# Sequence Variants of a Minibinder Against a HicB Family Antitoxin

The target is a HicB family antitoxin of a type II toxin-antitoxin system from Actinomycetota.

Target sequence: MNNYTAVCRRSGDWWAVTVPEVKGIHSQVRRLAEAETMAREAIALFLDVASDSFAVTVRPEVPDAEDVLDALRAR

Starting binder sequence: MIPVDRFRMSKEAARIVRRFVRRHAPRAELELFVRGSRYRFEITLPRDGSPRNSPEFRRRSERRLEAELRRRGYAPDVEIVVR

The predicted pose of the binder on its target:
Amino acid sequence: MNNYTAVCRRSGDWWAVTVPEVKGIHSQVRRLAEAETMAREAIALFLDVASDSFAVTVRPEVPDAEDVLDALRAR
Amino acid sequence: MIPVDRFRMSKEAARIVRRFVRRHAPRAELELFVRGSRYRFEITLPRDGSPRNSPEFRRRSERRLEAELRRRGYAPDVEIVVR
Repeated sequence: MNNYTAVCRRSGDWWAVTVPEVKGIHSQVRRLAEAETMAREAIALFLDVASDSFAVTVRPEVPDAEDVLDALRAR
Repeated sequence: MIPVDRFRMSKEAARIVRRFVRRHAPRAELELFVRGSRYRFEITLPRDGSPRNSPEFRRRSERRLEAELRRRGYAPDVEIVVR
């Protein structure tokens, strides 16, 4: 069973979700809790495989200082 | 009842796009952008000076893909770029 990583980075009002093992997938979710489901759906669609044929591990990453400053400025 | 058909319908749309790339632009890269239930495909052609790089070829190909997808009831965004 293949294992994929959903790397989640905060960007504005969204979490940007990428999958380093699969070049070409770019997802966005409003809440971190949605990341696994969205990544699983995108991977299944992009690779044309059953959504239950692989594992997904969510890895949230902290935003850098510039992202945090941008979010505060936008408020 | 069957889970949300959008994944099955989205997979069919992805197969149509992937088949187009394989047939008409086999050296292109394909990227998928997903937000909510919306999907956008970006097809990136190699910058090789071929007729496939021309804006005319790209726009015609986008229209052709869009028409095929629309006939099947899909409306994902498709964009062809050169990099």

All structures and effects described here are computational predictions assessed at the binding interface, not measurements.

## Design 1

Binder glutamate 29 is mutated to proline and phenylalanine 41 to valine. Glu29 has no stable target contact, while Phe41, on the second strand, rests against target Leu45. Predicted binding after these mutations is sharply reduced, and the starting binder remains the parent sequence.

No reliable bound arrangement emerges. Proline may distort the first strand and valine may leave a gap beside Leu45, but the effects cannot be separated.

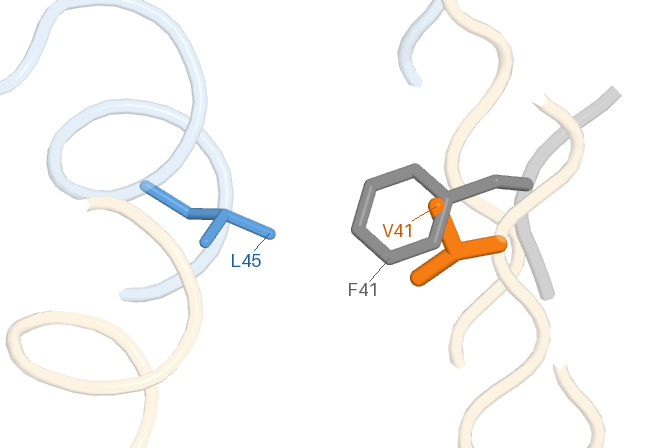
Phenylalanine 41 to valine beside target Leu45, with the old side chain gray, the new one orange and the target blue. Each close-up shows one of several predicted models, with close polar atoms joined by dashes; a bond that most other predictions lack is treated as absent in the text.

## Design 2

Binder glutamate 29, which does not steadily engage the target, is mutated to aspartate. The predicted effect is probably neutral, and the parent sequence stands. Aspartate also forms no lasting contact, so shortening this side chain while keeping its charge appears to matter little.

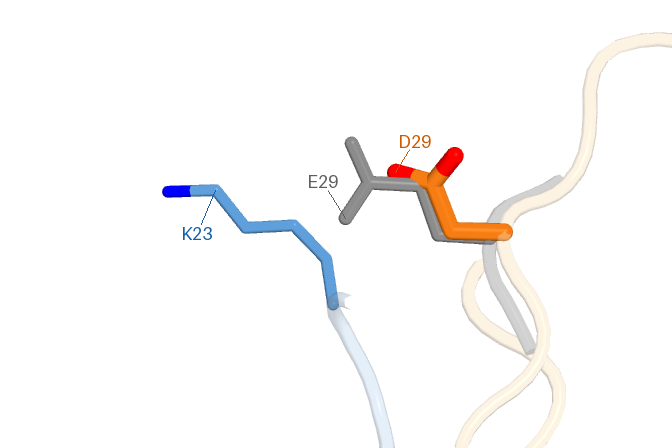
Glutamate 29 to aspartate, shown with target Lys23.

## Design 3

Binder leucine 32 is mutated to histidine and tyrosine 39 to methionine. Leu32 forms backbone hydrogen bonds with target Gly24 and His26 and sits against Ala42, Leu45 and Phe46; Tyr39 also meets Leu45. With both installed, the design is expected to be a far inferior binder and is set aside.

The complex cannot be modelled with confidence. A polar ring plausibly suits this hydrophobic patch poorly, although either mutation could contribute.

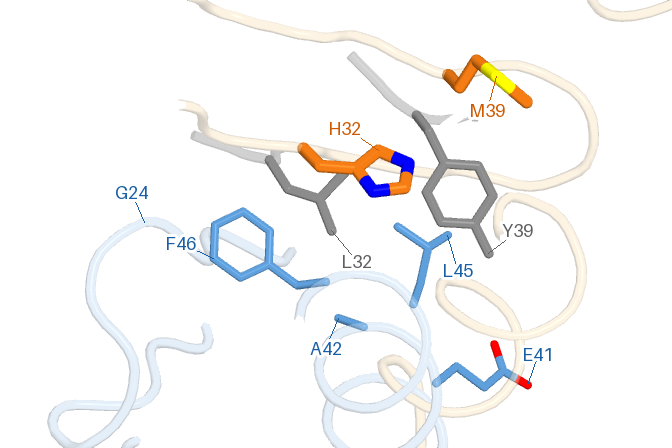
Leucine 32 to histidine and tyrosine 39 to methionine, overlaid on the parent's pose near target Ala42, Leu45 and Phe46.

## Design 4

In the binder's second helix, serine 54 is mutated to alanine, serine 61 to leucine and alanine 67 to serine. None of the original residues contacts the target consistently. Predicted binding is improved, and this design becomes the parent sequence.

The new residues also lack stable target contacts, and binder Val34 loses its contact with target Ser27. The interface therefore does not explain the gain, which might arise within the binder's own fold.

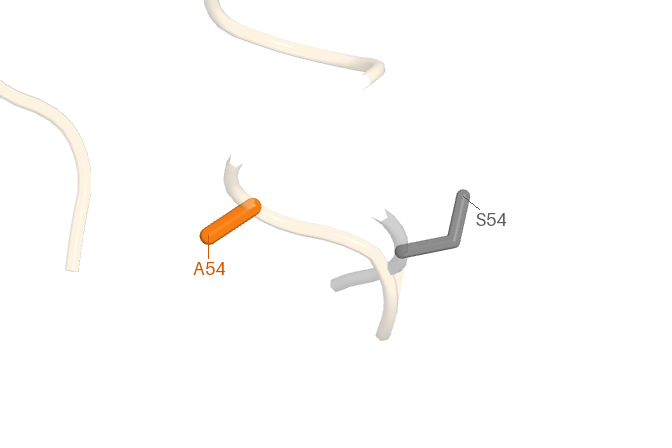
Serine 54 to alanine, with the earlier binder overlaid on the new pose and no target residue near enough to draw.

## Design 5

Binder phenylalanine 33 is mutated to serine and valine 34 to tyrosine. Phe33 lies against target His26, while Val34 pairs with the backbone of target His26 and Gln28 and touches Met38. The prediction is a large impairment, so neither mutation is kept.

Ser33 still meets His26, and Tyr34 retains His26 and Met38, but the backbone bond to Gln28 disappears. Binder Arg35 loses target Trp14 and Gln28, and binder Glu31 loses its hydrogen bond to His26. The bulky tyrosine may pry the paired strands apart, though serine could share responsibility.

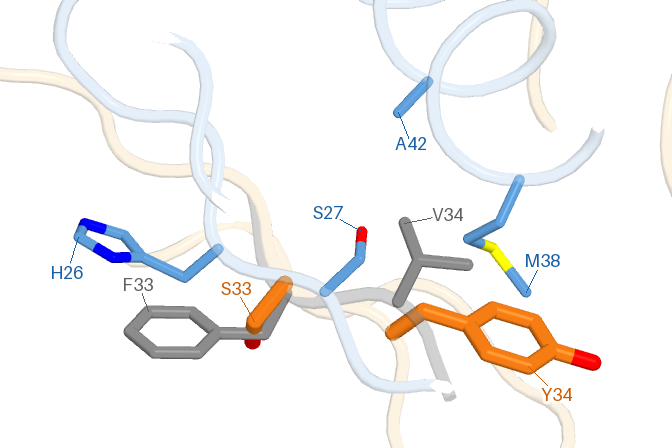
Valine 34 to tyrosine and phenylalanine 33 to serine, with target His26, Ser27, Met38 and Ala42.

## Design 6

Binder serine 10 is mutated to arginine, lysine 11 to glutamate and arginine 35 to alanine. Ser10 grazes target Leu45, Lys11 forms a salt bridge with target Asp48, and Arg35 contacts target Trp14 and hydrogen-bonds to Gln28. With these installed, the design is expected to be an inferior binder and is dropped.

Arg10 gains a salt bridge to target Glu41, but Glu11 only brushes Leu45, and Ala35 keeps only packing against Gln28. Binder Arg15 and Leu32 lose their packing against Asp48 and Leu45, respectively. These losses, with a new negative charge near Asp48, probably outweigh the added bridge.

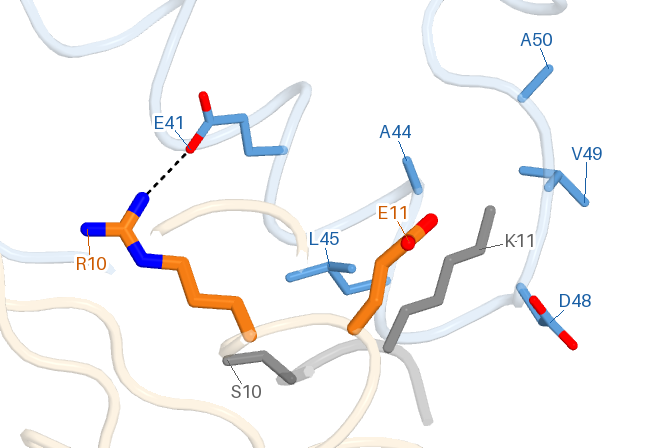
Lysine 11 to glutamate and serine 10 to arginine, near target Glu41, Leu45 and Asp48.

## Design 7

Binder arginine 18 is mutated to tyrosine. From the first helix, Arg18 hydrogen-bonds to the backbone of target Leu45 and Phe46 and forms a salt bridge with Asp48. Modelled binding after the mutation is greatly reduced, and the parent sequence is retained.

Tyr18 has no persistent target contact. Arginine's long, positive side chain can serve several acceptors at the end of the target helix, a role that a neutral ring apparently cannot fill.

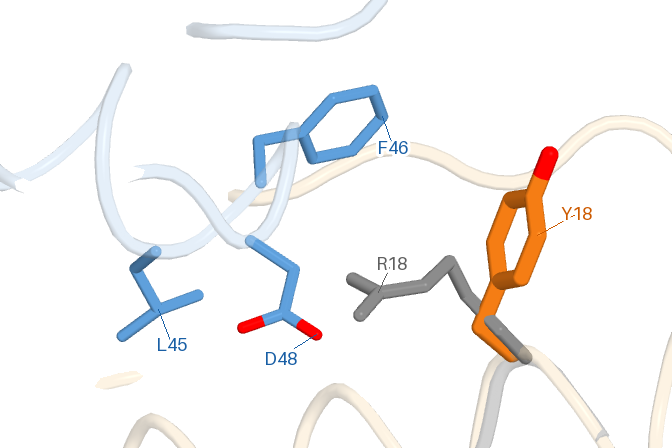
Arginine 18 to tyrosine, with target Leu45, Phe46 and Asp48.

## Design 8

Binder leucine 32 is mutated to histidine, this time alone. The leucine links the target's Gly24 and His26 backbone with its helical Ala42, Leu45 and Phe46. A severe impairment is predicted, and leucine stays.

Again the binder finds no dependable placement, so histidine suffices for a loss like that in design 3. The likely cost is burying polar ring nitrogens among nonpolar side chains.

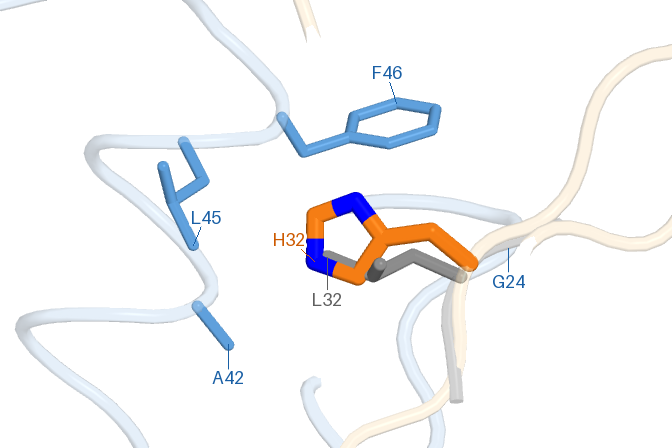
Leucine 32 to histidine, with target Gly24, Ala42, Leu45 and Phe46.

## Design 9

Binder isoleucine 2 is mutated to asparagine, serine 10 to tryptophan and glutamate 31 to tyrosine. Ile2 meets target Glu41 through packing and a backbone hydrogen bond, Ser10 skims target Leu45, and Glu31 touches target Gly24 and hydrogen-bonds to His26. With these installed, the design is expected to bind less well and is not retained.

Asn2 leaves Glu41, Trp10 still only skims Leu45, and Tyr31 keeps Gly24 without the His26 bond. Binder Leu32 also loses Leu45. The missing His26 bond may matter, but no mutation is isolated.

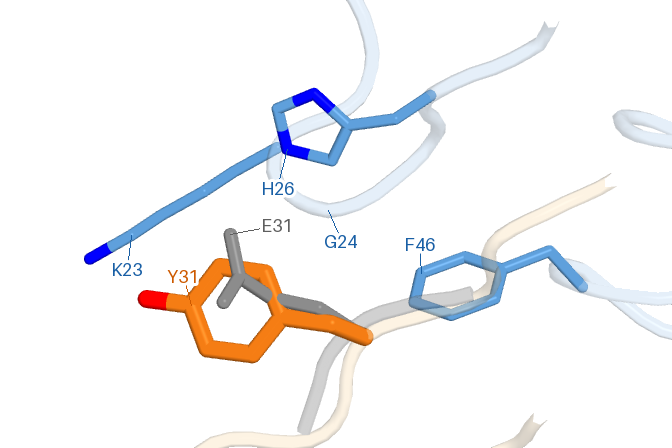
Glutamate 31 to tyrosine, with target Lys23, Gly24, His26 and Phe46.

## Design 10

Binder alanine 14 is mutated to glutamine, phenylalanine 33 to valine and tyrosine 39 to methionine. Ala14 and Tyr39 adjoin target Leu45, and Phe33 adjoins target His26. Computed binding is much reduced, leaving the parent sequence in place.

The bound structure is too uncertain to assign contacts. Glutamine may crowd Leu45, although removing two aromatic rings could also be costly.

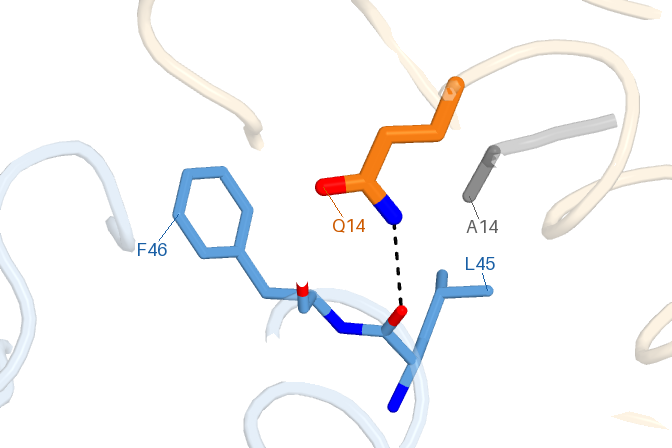
Alanine 14 to glutamine, beside target Leu45 and Phe46.

## Design 11

In the binder's loops, isoleucine 2 is mutated to serine and serine 37 to asparagine. Ile2 engages target Glu41, whereas Ser37 has no regular target partner. The prediction is a probable improvement, and both mutations enter the parent sequence.

Neither new residue holds a target contact, though binder Val34 regains target Ser27. That contact also returns in designs 6 and 9, so it hardly explains the gain. The link between Ile2 and Glu41 appears dispensable.

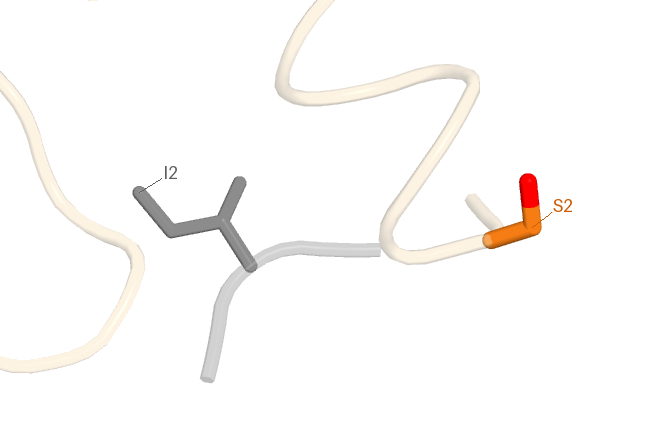
Isoleucine 2 to serine, with the earlier binder overlaid on the new pose and no target residue within drawing range.

## Design 12

Binder phenylalanine 7, which lies against target Glu41 and Leu45, is mutated to tryptophan. With tryptophan installed, the design is expected to be a roughly equivalent binder, and Phe7 is kept. Trp7 contacts Glu41 but not Leu45, suggesting that the larger ring adds no useful packing.

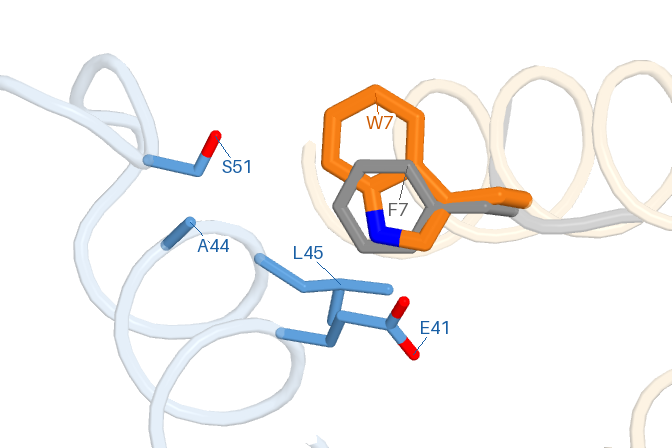
Phenylalanine 7 to tryptophan, with target Glu41, Ala44, Leu45 and Ser51.

## Design 13

Binder leucine 30, which leans on target Phe46 from the first strand, is mutated to serine. Predicted binding is reduced, and the mutation is discarded. Ser30 makes only glancing contact with target Gly24 and Phe46, probably because it is too small and polar to cover the aromatic ring.

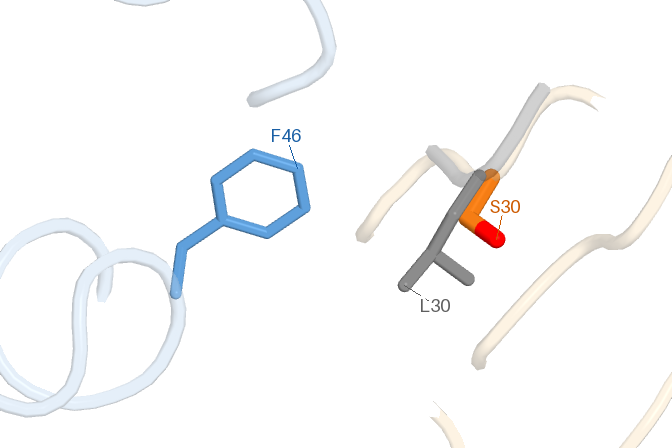
Leucine 30 to serine, beside target Phe46.

## Design 14

Binder alanine 14 is mutated to leucine, glutamate 31 to histidine and valine 34 to leucine. On the target, Ala14 touches Leu45, Glu31 engages Gly24 and His26, and Val34 pairs with His26 and Gln28 while contacting Ser27 and Met38. A probable impairment is predicted, so the parent sequence stands.

Leu14 adds target Phe46, His31 preserves the His26 hydrogen bond, and Leu34 keeps its backbone pairing while trading Ser27 for target Glu41 and Ala42. The first helix gains further packing, but binder Arg18 loses its bonds to Leu45 and target Asp48, and binder Arg15 no longer rests against Asp48. Added bulk may shift the helix at the expense of these polar anchors.

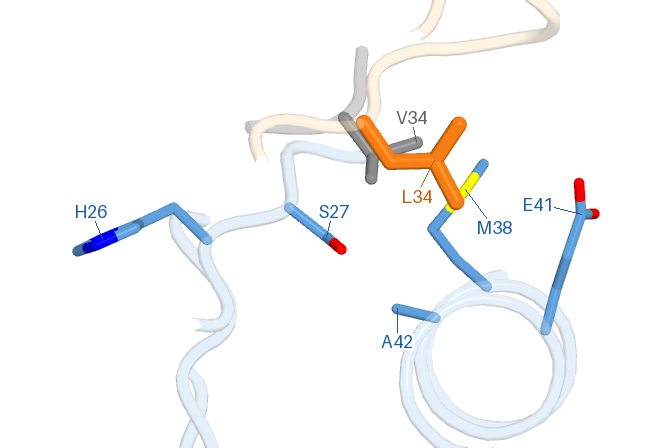
Valine 34 to leucine, with target His26, Ser27, Met38, Glu41 and Ala42.

## Design 15

Binder leucine 30, in contact with target Phe46, is mutated to proline. With proline installed, the design is expected to be a weaker binder and is not carried forward. Pro30 scarcely reaches Phe46. As with serine, reduced hydrophobic coverage is a plausible cause, and proline may also strain the strand.

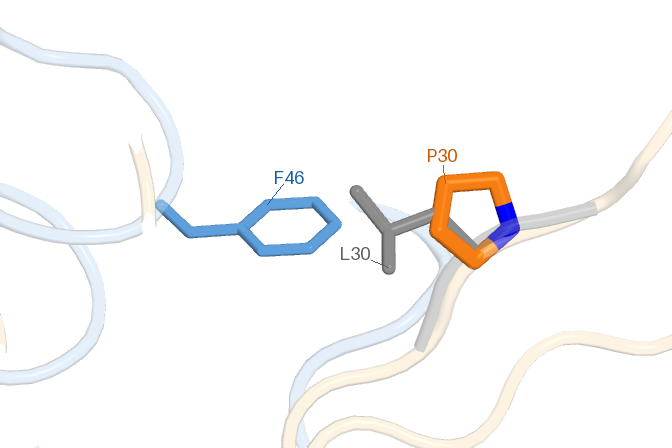
Leucine 30 to proline, beside target Phe46.

## Design 16

Binder serine 10, only marginally in contact with target Leu45, is mutated to leucine. Predicted binding is improved, and the mutation joins the parent sequence.

Leu10 settles against Leu45, although binder Leu30 loses target Phe46 and binder Leu32 loses Leu45. Leucine seems to offer a nonpolar shape that fits here, since neither arginine nor tryptophan achieves this packing in the combinations tried.

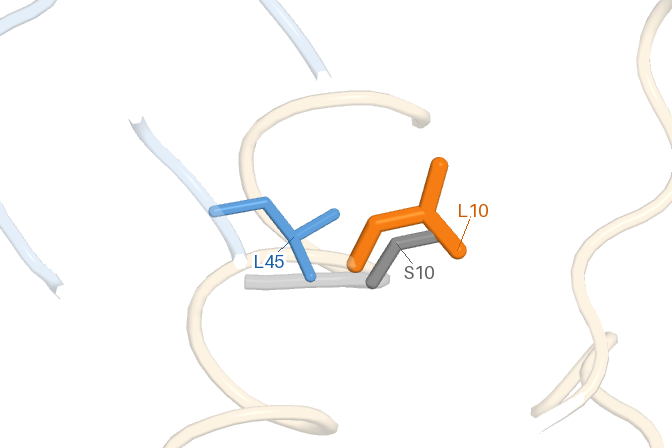
Serine 10 to leucine, beside target Leu45.

## What the predictions favor

Design 16 is the best overall and is predicted to bind far better than the starting binder. It carries Ser2, Leu10, Asn37, Ala54, Leu61 and Ser67.

Final binder sequence: MSPVDRFRMLKEAARIVRRFVRRHAPRAELELFVRGNRYRFEITLPRDGSPRNAPEFRRRLERRLESELRRRGYAPDVEIVVR

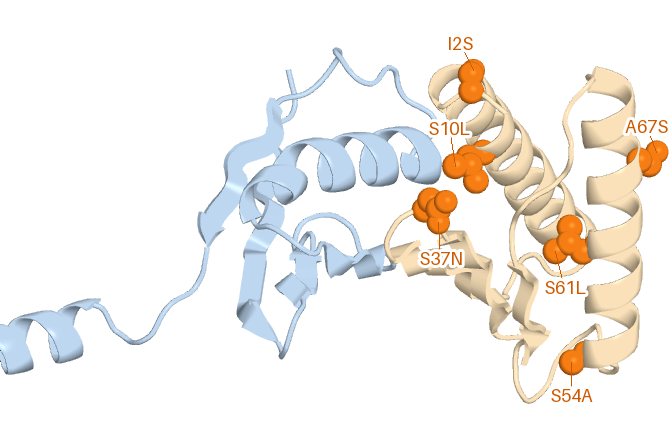
The final complex, with the target pale blue, the binder pale orange and the mutated side chains as orange spheres.

The predictions favor a binder strand whose backbone pairs with target Gly24, His26 and Gln28 through positions 32 and 34, with nonpolar leucine at 32 and, less certainly, compact valine at 34. Binder Glu31 and Arg35 add hydrogen bonds and Phe33 covers His26, although none is tested alone.

Around target Leu45, the favored binder places hydrophobic Leu10, small Ala14 and aromatic Tyr39 and Phe41. Either phenylalanine or tryptophan serves at position 7, against target Glu41. Positive side chains suit target Asp48, notably binder Arg15 and Arg18, the latter also bonding to the end of the target helix. Leucine is preferred to serine or proline at 30, even though its Phe46 contact is absent from the final model.

The predictions argue most clearly against histidine at 32 and tyrosine at 18. Combined mutations also caution against enlarging positions 14 and 34, since extra packing does not appear to compensate for lost hydrogen bonds and salt bridges.